User: How does a nanobody grip a site where charged and greasy side chains sit together on strands bordered by loops? The target is an F5/8 type C domain-containing protein from Terriglobia.

Target sequence: MAPLFLLPESVVRSNGASAASEVESGWRSAQLTLGITEIVEQESLDLVLEGSTDGTTWLHPPLAAFPQKFYAGTTALLFELPPDPPVRFLRVRWAVNRWGRGSLEPRFGIYVVLEPIA

Starting nanobody: QVQLVESGGGLVQPGGSLRLSCAASGFTSGGYSVAWFRQAPGKEREGVSWLPSDGGGTTYVDSVKDRFTISRHNANNTVYLQMNMLKPEDTAIYYCAARTQPGVSRDIEQWFYWGQGTQVTVSS

Here is the predicted structure of the unmutated complex.
Amino acid sequence: MAPLFLLPESVVRSNGASAASEVESGWRSAQLTLGITEIVEQESLDLVLEGSTDGTTWLHPPLAAFPQKFYAGTTALLFELPPDPPVRFLRVRWAVNRWGRGSLEPRFGIYVVLEPIA
Amino acid sequence: QVQLVESGGGLVQPGGSLRLSCAASGFTSGGYSVAWFRQAPGKEREGVSWLPSDGGGTTYVDSVKDRFTISRHNANNTVYLQMNMLKPEDTAIYYCAARTQPGVSRDIEQWFYWGQGTQVTVSS
Repeated sequence: MAPLFLLPESVVRSNGASAASEVESGWRSAQLTLGITEIVEQESLDLVLEGSTDGTTWLHPPLAAFPQKFYAGTTALLFELPPDPPVRFLRVRWAVNRWGRGSLEPRFGIYVVLEPIA
Repeated sequence: QVQLVESGGGLVQPGGSLRLSCAASGFTSGGYSVAWFRQAPGKEREGVSWLPSDGGGTTYVDSVKDRFTISRHNANNTVYLQMNMLKPEDTAIYYCAARTQPGVSRDIEQWFYWGQGTQVTVSS
């Protein structure tokens, strides 16, 4: 199966979310990879995967959540789709947190890739 | 099942003290970050204090700094908010929130588990 970029490499400076991606049926487990290509030190990134049945209303809690990040590098995690309700759309949503007297403008270069497991 | 239950709210005079408790179940002891939020009548819910699971330092909103102290007792899986020198503007419903990621976020939408809230009323 080909990798799907839920978020193509982008610079994020504040809280946000990716566009919804419609996903193919036929898989229940996947690897989610967060790549951080640049950072401003002493700032943190929280990034979660959200699922939806309709592309507009997002399920809680998120399907997966990365450990909070402070440094460049690549992190992967495994997750499973719930059997019900059937998830048809995915997005990532993030917070960029300013720590105390850190950078005036926090900055993360990130990408997120979904790889369903066969 | 993950569950958070707040207690310890009540009516107190200005200058008084209260200790709120947040009993957690369904979490690994010490394996979750915790925050207290509050919502005054007619206002948005706002963060008050944050306690990361990873040994990082506690954080407070400026309006409660030096008056409130967040702490955790891992043996009974309970988080506390000690509130001293209470003011009428501290009147609110206080909510305990948790997340399984280490570290804390000021974004309320990065907190995925919530208690029902406990009322604190500071009346002159």

Expert: It has to cover nonpolar surface while finding partners for the polar groups it buries. Every structure and outcome here comes from computation, and none from a binding experiment. Numbering is sequential along each chain, without an antibody scheme.

The starting binder uses CDR3. Its R99 and E109 form salt bridges with target D46 and R93, while its V104, S105 and D107 hydrogen-bond to target Q68, N97 and N15. Each variant is compared with the baseline, the best design so far.

User: What does G103->Y + Q110->W + F112->L do to the binder?

Expert: It is predicted to be harmful. Originally, G103 grazes target Q68, Q110 rests on target D46 and A95, and F112 covers target V48 and P62. The variant has no reliable placement, and no single swap can be blamed.

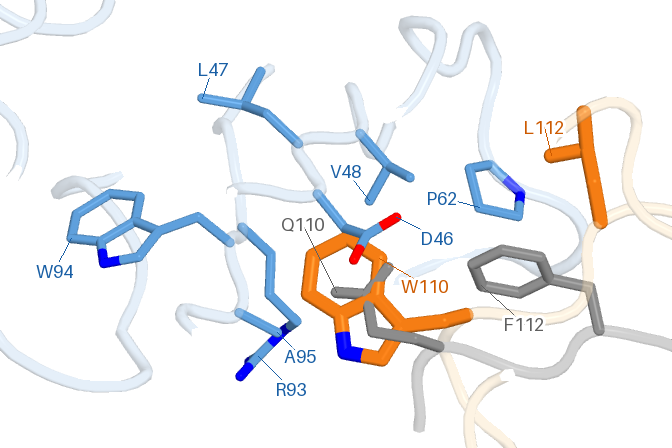
Q110->W + F112->L near target D46, V48 and P62, with old side chains gray, new ones orange and target residues blue. Throughout, dashed lines are the polar contacts of just the one model drawn; a bond that most other predictions lack is treated as absent in the text.

User: And T100->S + G103->A + Q110->F?

Expert: The calculation favors it, making it the baseline. F110 keeps the contacts with target D46 and A95 and adds V48, R93 and W94. A103 brushes the target, and position 100 has no lasting contact either way. Binder R99 and P102 gain hydrogen bonds to the backbone of target F66 and Q68, while S105 switches from target N97 to D46. The ring's broader coverage plausibly helps, though its effect is not isolated.

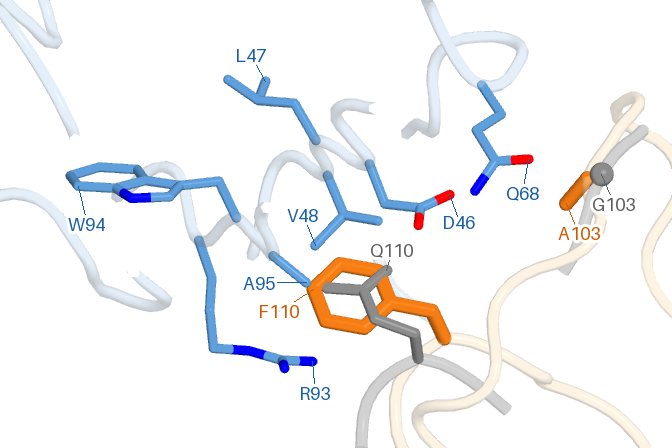
Q110->F + G103->A beside target D46, V48, Q68 and R93.

User: What about S105->N + D107->Q + F110->P?

Expert: This is strongly disfavored, with no dependable pose. In the baseline, S105 and D107 hydrogen-bond to target D46 and N15. The swaps may disturb those bonds, while proline removes the aromatic ring and constrains the backbone.

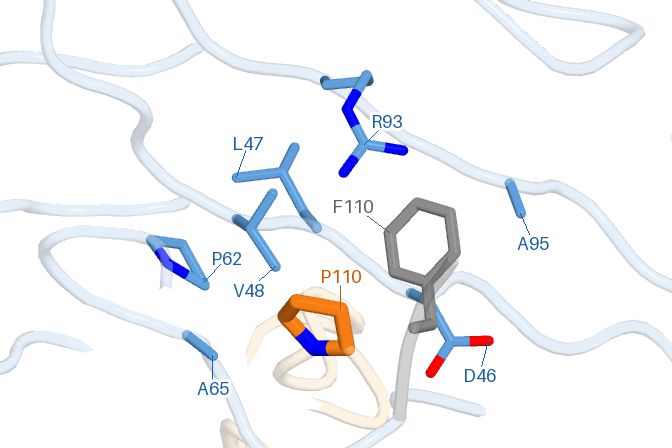
F110->P laid onto the baseline pose, near target V48, R93 and A95.

User: How does V104->L + F112->D + Y113->H fare?

Expert: It is predicted to be very harmful, and its placement is uncertain. Beforehand, V104 touches target W99, Y113 skims target P61, and F112 lies against target V48, H60, P62 and A65. A carboxylate on that largely nonpolar patch is one possible cause.

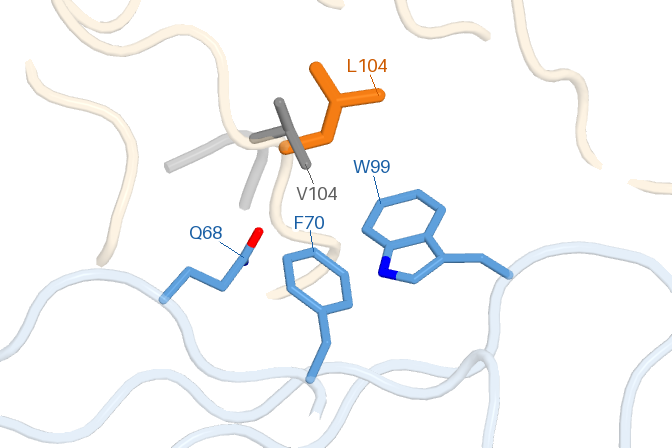
V104->L beside target Q68, F70 and W99.

User: And F112->S alone?

Expert: The calculation strongly disfavors it and finds no convincing pose. Small, polar serine probably cannot replace the ring's packing against target V48, H60, P62 and A65.

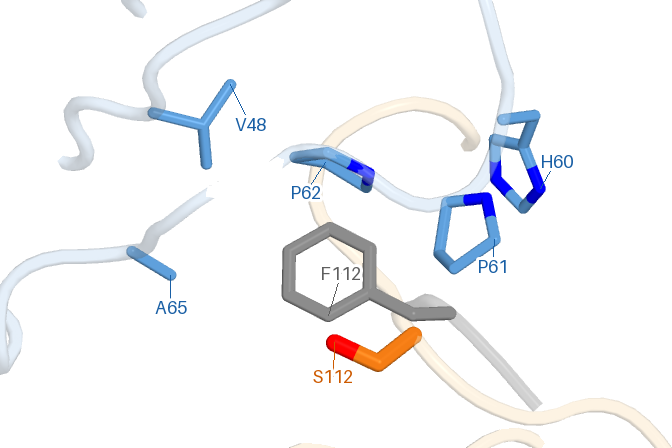
F112->S near target V48, H60, P62 and A65.

User: What happens with V104->I?

Expert: This swap is predicted to be helpful and joins the baseline. The backbone hydrogen bond to target Q68 persists, while the side chain's contact shifts from target W99 to F70. Isoleucine keeps valine's branching near the backbone and adds a carbon, which may suit that aromatic neighbor. The gain comes despite binder F112 losing a backbone hydrogen bond to target H60.

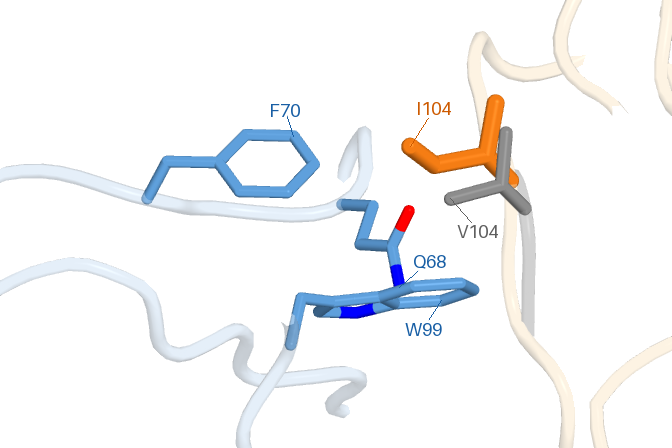
V104->I beside target Q68, F70 and W99.

User: What about F110->E?

Expert: It is heavily disfavored. Phenylalanine spans target D46, V48, R93, W94 and A95, whereas glutamate yields no trustworthy pose. Although it could in principle pair with target R93, lost packing and repulsion from D46 may matter more.

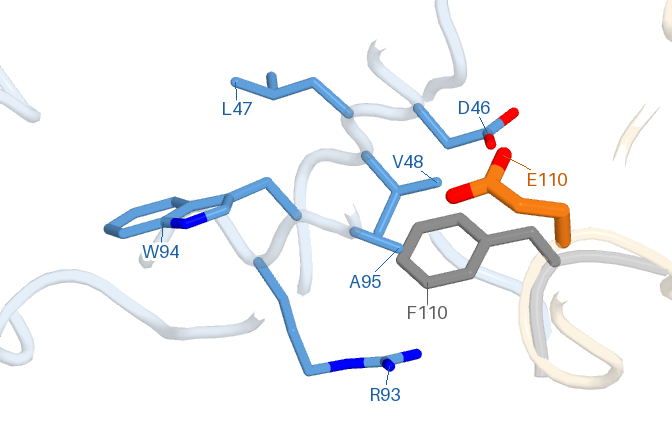
F110->E laid onto the baseline pose, near target D46, V48 and R93.

User: And T58->A + A103->S?

Expert: The pair is favored, and both swaps carry forward. Position 58, in CDR2, makes no persistent contact before or after. S103 lightly touches target Q68, as alanine does, and also D46, while binder S105 loses a hydrogen bond to target Q68. These contacts do not explain the gain.

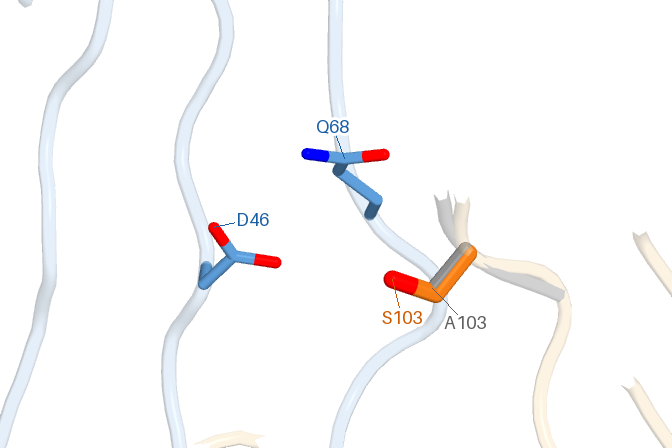
A103->S beside target D46 and Q68.

User: How about D107->Y + F110->L?

Expert: Together they are predicted to be very harmful. Y107 removes a negative charge near target D46 but trades a hydrogen bond to target N97 for packing. L110 keeps target D46 and A95 while losing V48, R93 and W94. Binder S105 loses its bond to target D46, and E109 its salt bridge to target R93. New contacts from binder S103 and I104 apparently cannot compensate.

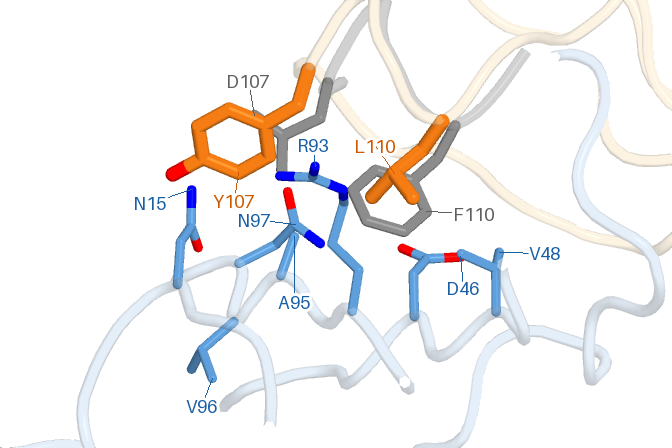
D107->Y + F110->L near target D46, V48, A95 and N97.

User: What does S105->R + F112->Y do?

Expert: It is strongly disfavored, leaving the pose unresolved. S105 normally hydrogen-bonds to target D46, and F112 sits on target V48, P62 and A65. Arginine may be too long, or tyrosine's hydroxyl awkward to bury.

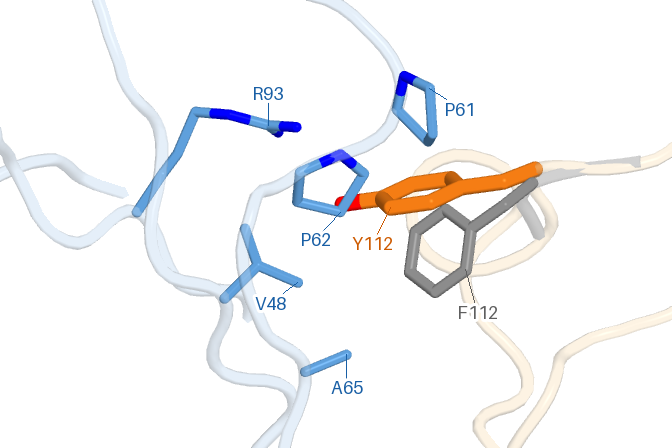
F112->Y laid onto the baseline pose, near target V48, P62 and A65.

User: And P102->M + S103->L + D107->K?

Expert: The calculation heavily disfavors this variant and cannot place it reliably. Baseline P102 rests on target P67 and bonds backbone to backbone with Q68. Lysine might ease repulsion from target D46, but losing proline's rigidity, enlarging position 103 or disturbing the bond from D107 to target N97 could outweigh that.

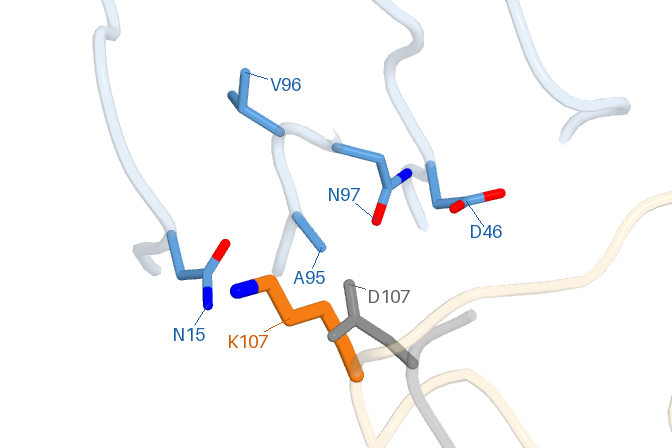
D107->K near target N15, D46, A95 and N97.

User: What about R99->E + S103->V?

Expert: A very harmful effect is predicted, with no clear pose. R99 donates a hydrogen bond to the backbone of target F66, which glutamate's side chain cannot do. Valine also adds branching near target D46 and Q68, so either swap could be responsible.

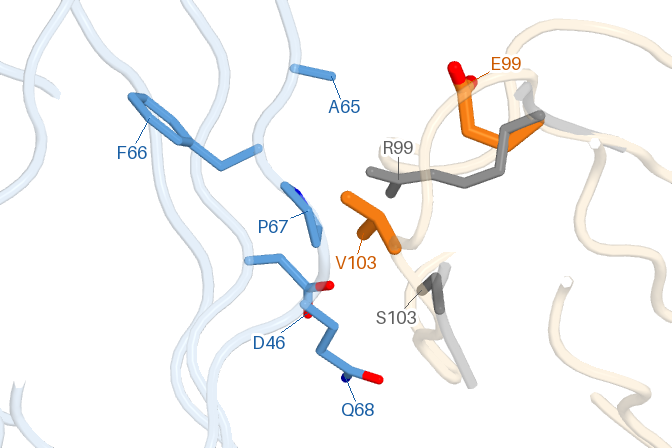
R99->E + S103->V laid onto the baseline pose, near target D46, F66 and Q68.

User: And S103->N by itself?

Expert: It is strongly disfavored, and no credible pose emerges. Serine's faint contacts with target D46 and Q68 hardly explain so large an effect. The loop may have room here only for a small residue.

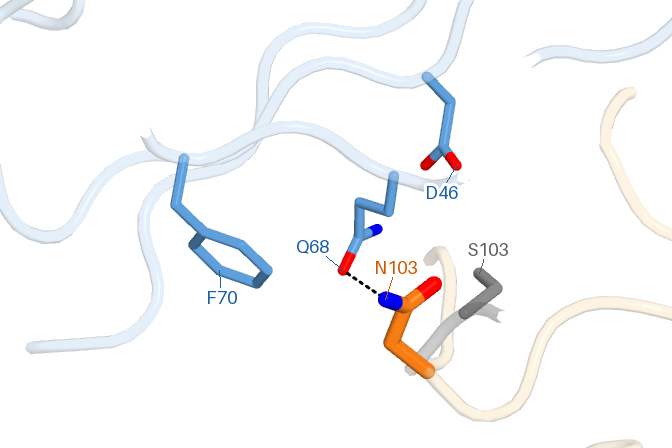
S103->N beside target D46, Q68 and F70.

User: How does Y113->D fare?

Expert: It is predicted to be harmless but brings no clear gain, so the baseline keeps tyrosine. Y113 only grazes target P61 and aspartate makes no stable contact, suggesting that this side chain contributes little.

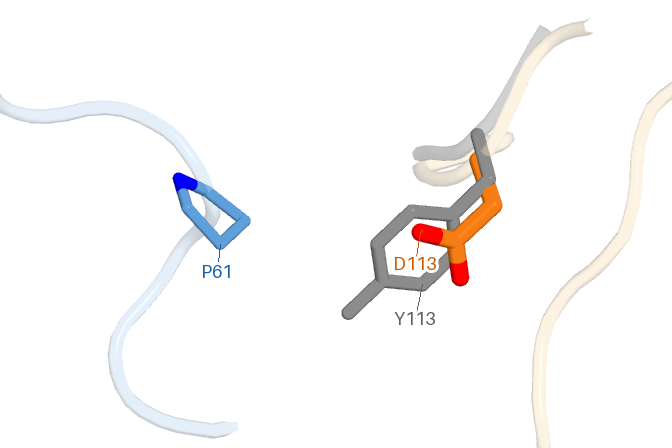
Y113->D near target P61.

User: What about F110->V?

Expert: Valine is predicted to be very harmful, giving no reliable placement. It is hydrophobic, but probably too short to cover target D46, V48, R93, W94 and A95 as the ring does.

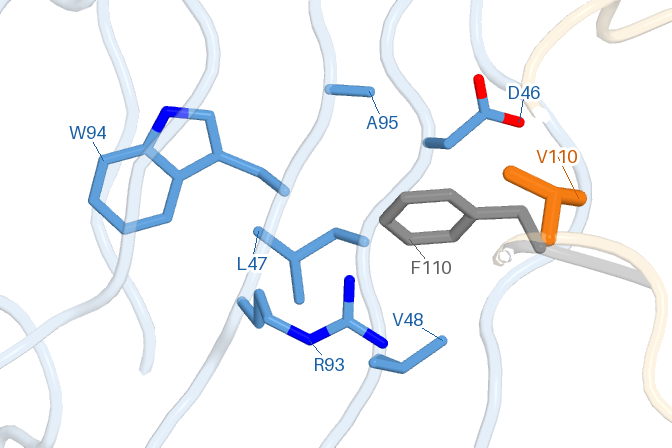
F110->V laid onto the baseline pose, near target V48, R93 and A95.

User: Which design comes out best overall?

Expert: The one carrying T58->A + T100->S + G103->S + V104->I + Q110->F. The calculation strongly favors it over the start and models its interface with confidence.

Final sequence: QVQLVESGGGLVQPGGSLRLSCAASGFTSGGYSVAWFRQAPGKEREGVSWLPSDGGGATYVDSVKDRFTISRHNANNTVYLQMNMLKPEDTAIYYCAARSQPSISRDIEFWFYWGQGTQVTVSS

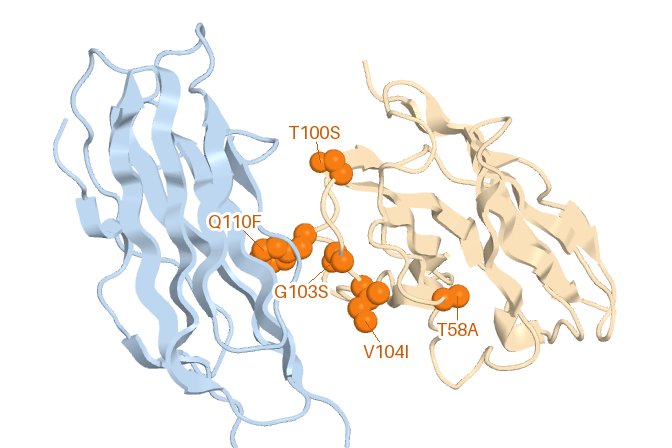
The final complex, with the target pale blue, the binder pale orange and side chains that differ from the start as orange spheres.

User: So what does this target want from a binder?

Expert: The predictions favor a CDR3 with two phenylalanines: F110 across the target strands around V48, R93 and A95, and F112 against target V48, P62 and A65. They also favor isoleucine at binder 104, against target F70, and a small residue at 103.

Polar contacts surround that packing. Binder R99 and P102 bond to the target backbone, S105 to target D46, D107 to target N97, and E109 to target R93, though no variant isolates their contributions.

The clearest things to avoid are a small or acidic replacement for F110, serine at 112 and asparagine at 103. Variants with other aromatics at 110 or 112 are also disfavored, although they carry additional swaps. Side-chain shape appears to matter here along with hydrophobicity.